# Fitting a nanobody to a leucine-rich repeat protein

An isoleucine sits in a loop just beyond a helix rich in lysine, arginine and amide side chains. This is our site, on a Pirellulaceae protein annotated as Leucine Rich repeats (2 copies). Every structure and binding effect described here is computed, and none is measured.

Target sequence: MPKEPDPVEIVEFLKSQGVHIRMRKSGQVHTLDFSDCDWKPDDHSIHQLEVLQNLEVLNCEQAPLTDAAVESILRHSGVKLLTLSGTGLSTEAIKRLRQNLIGCRIIA

Starting nanobody: EVQLVESGGGLVQPGGSLTLSCAASGSTVSKLLMAWYRQAPGKKRELVAGIAINGRTRYMDSVKGRFTISRDNAKNSVYLQMNSLRAEDTAVYYCTAEEFGEYTPDVKEYWGQGTLVTVSS

Predicted structure:
């Protein structure tokens, strides 16, 4: 099956906020890096990002995330590098992510 | 201490099938994140397939639709069913397990000795 690009509206919104984005040739987002960006995702924004189909690198350093974000993050089953340092996630939430994200390095 | 023993490797022609098995001891597979990695000569080790504690699976793109990972709690084993094998699937295949501490943040990683799969005409 040919790969479909990620929704242009969400990609353009992220660009408008100054998020560091790396795109795949397919039009799917490879990298989202919020670490050097004034806009940070909260639990609601992370839920909206579930539409991204093939995310590989996700840096949410200092983002105002809580344990409610765990299920949304788990939807990105192909993530290989996940940064969550400085978020509001509990030790138990981080452990649950480690247990359920196959082949993913988690920096918390 | 978790021990992992792979079996089922061998020589097979292109288009053929093999089933790899990984028998675990020292813990139950339902408490482990289990995966298969492979390493071809001159190449880096790469994730082939995995099964998480919650049962979700992950496959590398080149094996999707051809390989299936499964877990059998009664036999304390994980399997990799490999169909439509290609020359590029030739590698040593390793079973791996991640064990998570109950009261600590520690993660212990275990590797089997590997089983060779050769796909050649």
């Amino acid at each position: 099956m040919p790969k479909e690009p990620d929704p242009v509206e969400i990609v353009e919104f992220l660009k408008s906020q100054g998020v560091h984005i790396r795109m795949r040739k397919s039009g799917q987002v490879h990298t989202l890096d919020f670490s050097d960006c004034d806009w940070k995702p909260d639990d609601h924004s992370i839920h909206q990002l579930e539409v991204l189909q093939n995310l590989e690198v996700l840096n949410c350093e200092q983002a105002p995330l809580t344990d409610a974000a765990v299920e949304s993050i788990l939807r990105h089953s192909g993530v290989k590098l996940l940064t969550l340092s400085g978020t509001g996630l509990s030790t138990e939430a981080i452990k649950r992510l480690r247990q359920n994200l196959i082949g993913c390095r988690i920096i918390a | 201490e978790v021990q992992l023993v792979e079996s089922g490797g061998g020589l097979v022609q292109p288009g053929g099938s093999l089933t790899l098995s990984c028998a675990a001891s020292g813990s139950t597979v339902s408490k482990l994140l289990m995966a298969w990695y492979r390493q071809a000569p001159g190449k880096k080790r790469e994730l082939v397939a995995g099964i998480a504690i919650n049962g979700r699976t992950r496959y590398m793109d080149s094996v999707k639709g051809r390989f299936t990972i499964s877990r059998d709690n009664a036999k304390n084993s994980v399997y990799l069913q490999m169909n439509s094998l290609r020359a590029e699937d030739t590698a040593v295949y390793y079973c791996t397990a991640e064990e998570f501490g109950e009261y600590t943040p520690d993660v212990k990683e275990y590797w089997g000795q590997g089983t060779l799969v050769t796909v050649s005409s």

Numbering runs sequentially along each chain, without an antibody scheme. Residues belong to the nanobody, whose binding loops are CDR1, CDR2 and CDR3, unless marked as the target's. Each round makes paired swaps in the best design so far and is judged against it.

## The binding loops and the target's helix end

Q: Do Leu33Asn and Val107Trp compromise binding?

A: Yes, severely, the prediction says. Leu33 in CDR1 rests against target Gln99 and Ile102, while Val107 in CDR3 grazes target Arg98. The variant cannot be placed reliably. Lost hydrophobic contact or added bulk could be responsible.

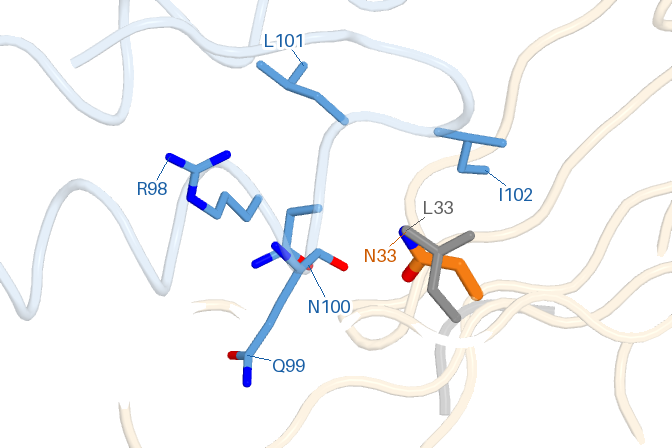
Leu33Asn near target Gln99 and Ile102, with the old side chain gray, the new one orange and target residues blue. Here and below, any dashes link polar atoms that lie close in one sampled model; the description keeps to bonds found in a majority of the models.

Q: Would Arg58Asp and Glu102Tyr make the binder better?

A: Probably not; it looks worse. In CDR2, Asp58 gains a salt bridge to target Lys80 but loses arginine's hydrogen bonds to the backbone of target Gly78 and Ile102. In CDR3, Tyr102 loses a backbone hydrogen bond to target Lys95. Framework Leu47 also leaves target Ile102. Matching charges apparently cannot repay these losses.

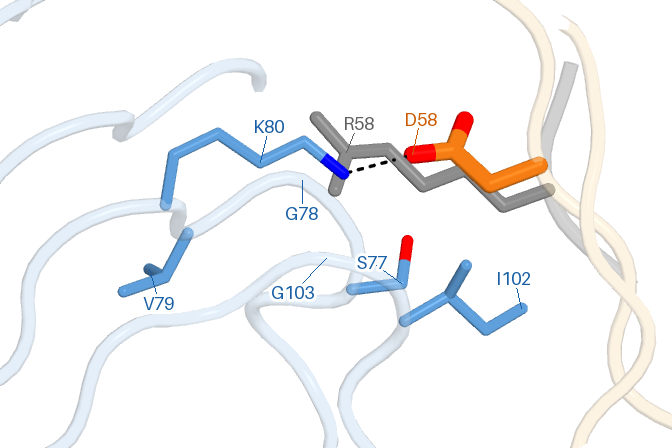
Arg58Asp beside target Gly78, Lys80 and Ile102.

Q: Can you tell whether Leu32Met and Pro105Asp damage the interface?

A: Yes, binding likely suffers. Neither Leu32 in CDR1 nor Pro105 in CDR3 touches the target consistently, and the variant has no dependable placement, so contacts do not explain the decline.

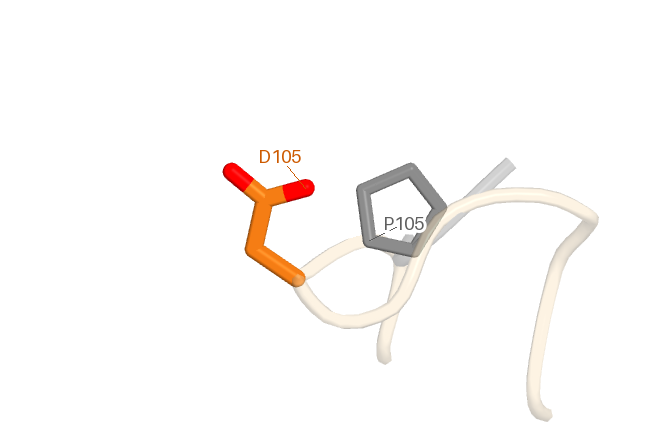
Pro105Asp, with no target residue close enough to draw.

## CDR2 and its neighbours along the target's loops

Q: Does the variant with Ala52Gly and Ile53Phe lose affinity?

A: Yes, a large loss is predicted. Ala52 nestles against target Asn100 and Ile102. Ile53 leans on target Gln99, and their backbones share a hydrogen bond. No convincing complex emerges after the swaps. Glycine removes a methyl group and phenylalanine adds a broad ring, and either might spoil the fit.

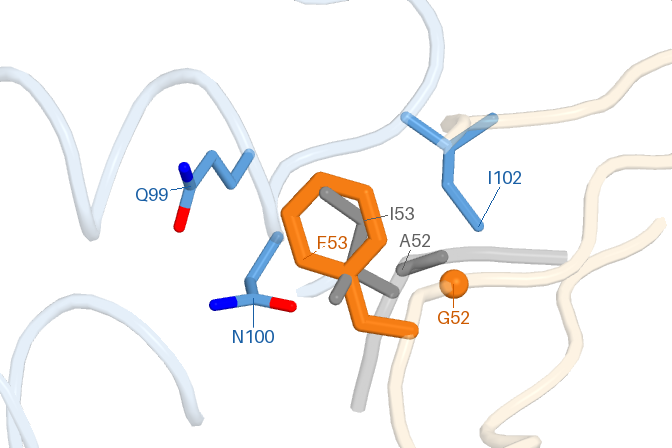
Ala52Gly and Ile53Phe laid onto the earlier pose, near target Gln99, Asn100 and Ile102.

Q: Do Arg58Gln and Phe100Asn weaken binding relative to the best design so far?

A: Yes, modelled binding falls sharply. The swaps remove the arginine that bonds to the target's backbone and the CDR3 ring that lies against target Arg98 and Gln99. The smaller amides may replace neither, though their positions are uncertain.

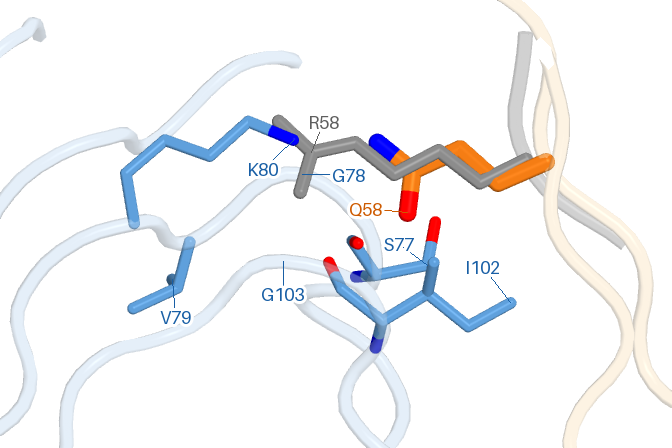
Arg58Gln near target Gly78, Lys80 and Ile102.

Q: Would Ile53His and Arg58Asn improve the binder?

A: Probably not; it looks far worse, with no clear bound arrangement. Histidine puts a polar ring where isoleucine meets target Gln99, and asparagine may be too short to reach the backbone of target Gly78 and Ile102.

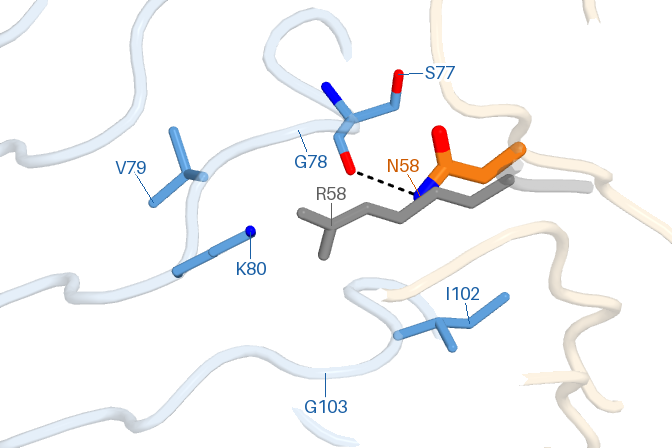
Arg58Asn near target Gly78 and Ile102.

Q: Can you tell whether Arg56Asn and Gly101Asp harm the interface?

A: They likely benefit binding, and both carry forward. Arg56 sits near target Arg75, positive against positive, whereas neutral Asn56 just brushes target Leu74 and Ile102. Position 101 in CDR3 keeps its backbone hydrogen bond to target Lys95, while Leu33 loses contact with target Gln99. Relief of repulsion is a plausible reason for the gain.

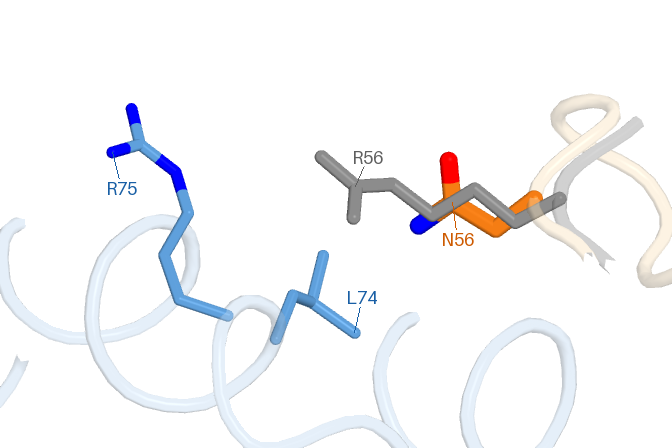
Arg56Asn beside target Leu74 and Arg75.

Q: Do Lys31Asp and Asn56Arg cost affinity?

A: Yes, predicted affinity drops. Position 31 in CDR1 makes no lasting contact either way. The restored Arg56 forms a salt bridge to target Glu71 and bonds to the backbone of target Leu74, but again approaches target Arg75. Repulsion may outweigh the new bonds, though Asp31 could contribute.

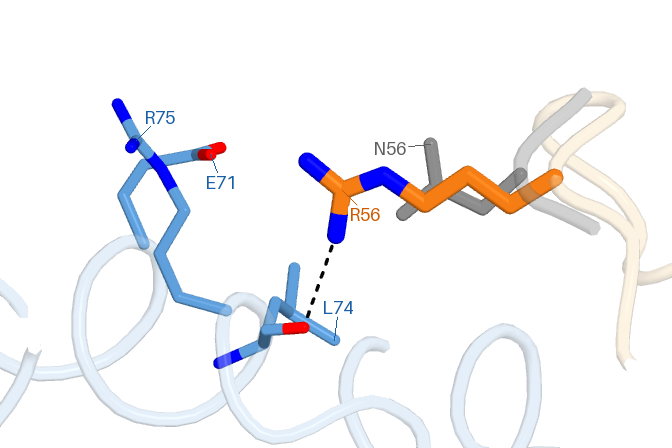
Asn56Arg near target Glu71, Leu74 and Arg75.

Q: Do Ala52Tyr and Arg58Leu compromise binding?

A: Yes, a steep decline is expected, and the variant finds no trustworthy pose. Tyrosine may crowd target Asn100 and Ile102 where alanine fits. Leucine's side chain cannot supply arginine's hydrogen bonds to the target's backbone.

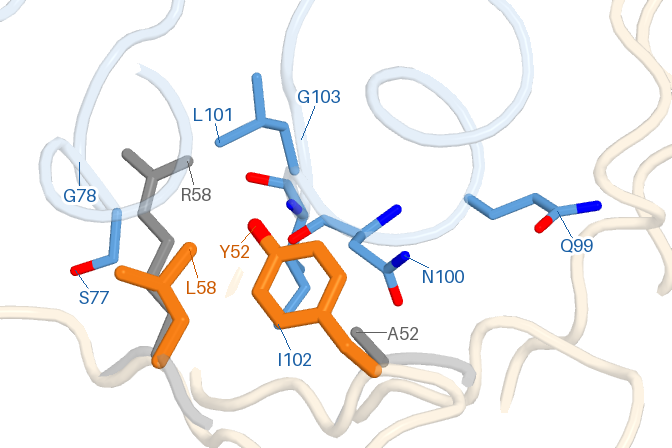
Ala52Tyr and Arg58Leu laid onto the earlier pose, near target Gly78, Asn100 and Ile102.

Q: Would Thr28Pro and Asp101Ser make a better binder?

A: Probably not; it looks about the same, so neither is kept. Position 28 in CDR1 has no steady partner before or after. Ser101 retains the backbone hydrogen bond to target Lys95, suggesting that aspartate's charge matters little here.

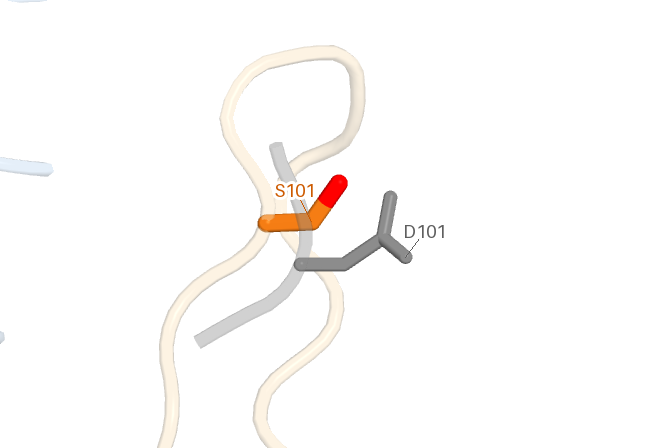
Asp101Ser, with no target residue near enough to show.

## The target's charged helix and adjoining loop

Q: Can you tell whether Asn54Glu and Arg58Lys damage the interface?

A: Binding likely improves, and both swaps stay. Glu54 keeps asparagine's contacts with target Asn100, adds another hydrogen bond to it, and forms a salt bridge with target Arg96. Lys58 still bonds to the backbone of target Ile102, giving up target Gly78 but escaping the like charge of target Lys80. Asn56 now bonds to the backbone of target Asn100. Better charge matching at either position could explain the gain.

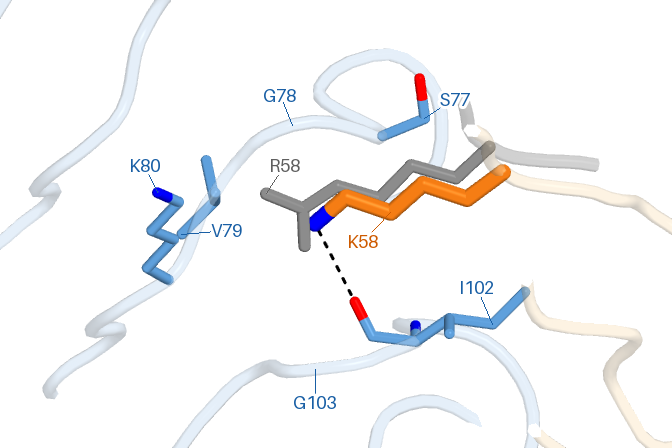
Arg58Lys beside target Gly78, Lys80 and Ile102.

Q: Does the variant with Ile53Ser and Asn56Lys lose affinity?

A: Yes, computed affinity falls heavily. Ser53 keeps the backbone bond to target Gln99 but loses isoleucine's packing. Lys56 loses the bond to target Asn100 and only skims target Ile102. New contacts from Lys31 and Leu33 to target Gln99, and from Phe100 to target Lys95, apparently cannot compensate.

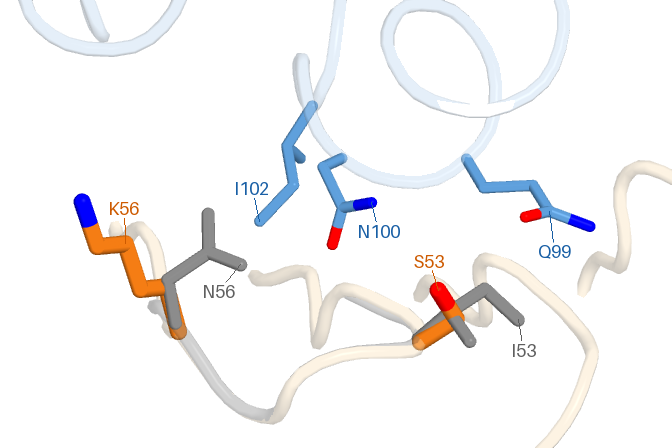
Ile53Ser and Asn56Lys near target Gln99, Asn100 and Ile102.

Q: Do Ala52Gly and Glu54Thr compromise binding?

A: Yes, predicted binding is much poorer, and the pose is uncertain. Glycine again removes the methyl group facing target Asn100 and Ile102, and threonine lacks the charge for a salt bridge to target Arg96.

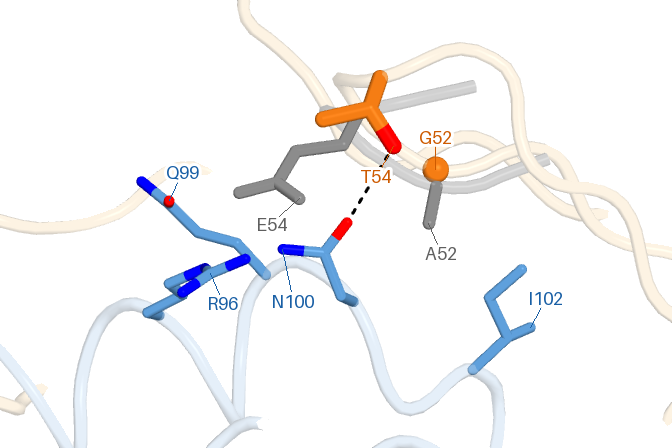
Ala52Gly and Glu54Thr near target Arg96, Asn100 and Ile102.

Q: Would Thr104Ala and Pro105Ala make the binder better?

A: Probably, yes, and both CDR3 swaps are kept. Position 104 has no stable contact either way. Pro105 only grazes target Arg98, whereas Ala105 makes a backbone hydrogen bond to it. Salt bridges appear from Glu102 to target Lys95 and from Asp106 to target Arg98, and Phe100 settles against target Lys95. Proline restricts backbone shape, so its removal may let the loop fit the helix, although Ala104 could also help.

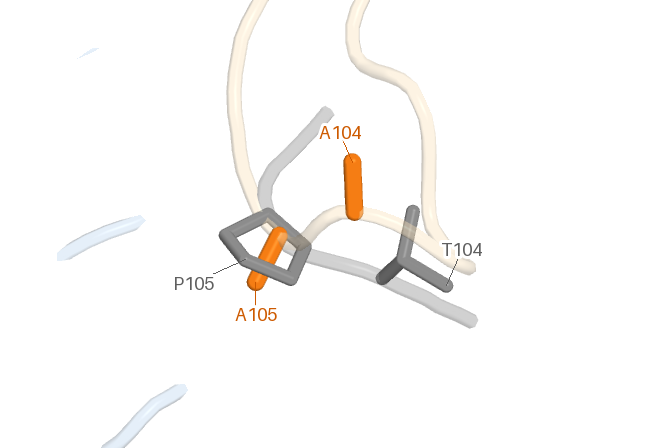
Thr104Ala and Pro105Ala, with no target residue close enough to draw.

Q: Can you tell whether Ala52Asn and Asp106Gln hurt the interface?

A: Yes, binding likely suffers badly. Asn52 gains hydrogen bonds to target Asn100, but backbone bonds vanish between Ile53 and target Gln99, and from Glu54 and Asn56 to target Asn100. The larger side chain may displace CDR2. Neutral Gln106 also forfeits the salt bridge to target Arg98.

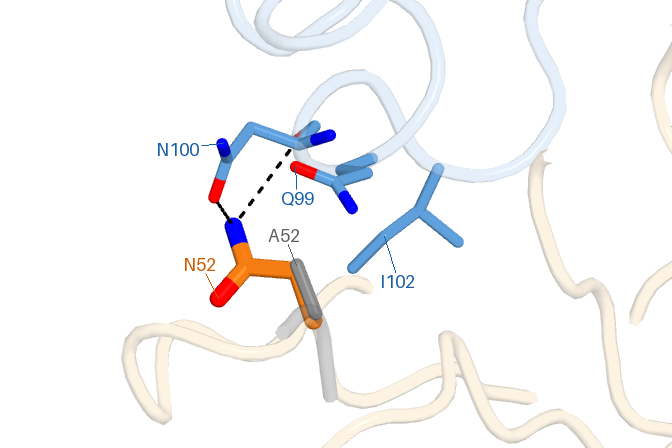
Ala52Asn beside target Gln99, Asn100 and Ile102.

Q: Do Leu33Phe and Ile51Val cost affinity?

A: Yes, the predicted loss is large. Leu33 rests on target Ile102, which Ile51 in CDR2 only brushes. Phenylalanine may be too bulky, but without a reliable pose that remains a guess.

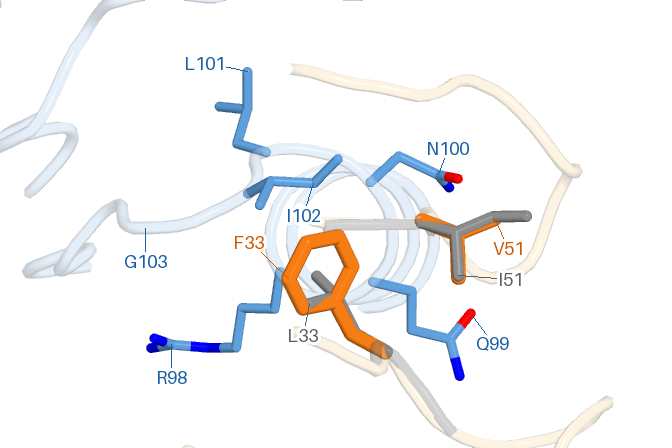
Leu33Phe and Ile51Val laid onto the earlier pose, near target Gln99 and Ile102.

## The whole interface

The best design overall carries Asn54Glu, Arg56Asn, Arg58Lys, Gly101Asp, Thr104Ala and Pro105Ala. It is predicted to be far better than the start, with a confidently modelled interface.

Final nanobody: EVQLVESGGGLVQPGGSLTLSCAASGSTVSKLLMAWYRQAPGKKRELVAGIAIEGNTKYMDSVKGRFTISRDNAKNSVYLQMNSLRAEDTAVYYCTAEEFDEYAADVKEYWGQGTLVTVSS

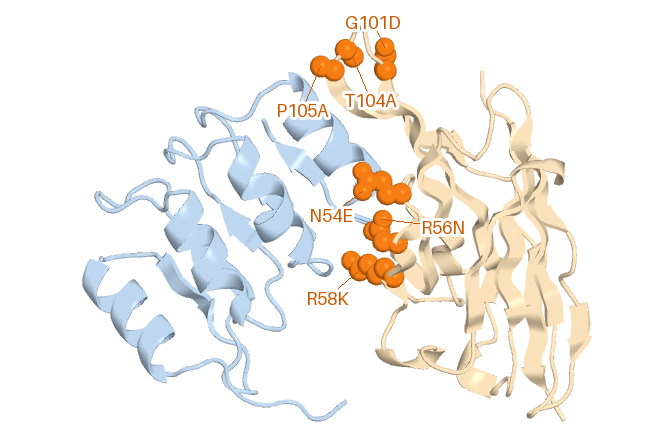
The final complex, with the target pale blue, the binder pale orange and the changed side chains as orange spheres.

Because swaps come in pairs, preferences at single positions are inferences. Around target Ile102, the predictions favor aliphatic Leu33 and Leu47 and a small Ala52. Along CDR2, they favor hydrophobic Ile53 against target Gln99, neutral Asn56 beside target Asn100, and a long hydrogen-bond donor, Lys58, reaching the backbone of target Ser77 and Ile102.

They also favor acidic partners for the target's positive charges: Glu54 for target Arg96, Glu102 for target Lys95, Asp106 for target Arg98 and framework Asp61 for target Lys3. Nonpolar Phe100 and Val107 cover the helix, while Ala105 bonds to it through the backbone.

The predictions argue against glycine or larger residues in place of Ala52, polar or aromatic replacements at 33 and 53, positive charge at 56, and shorter side chains than lysine at 58. Above all, they favor preserving the backbone hydrogen bonds between CDR2 and the target.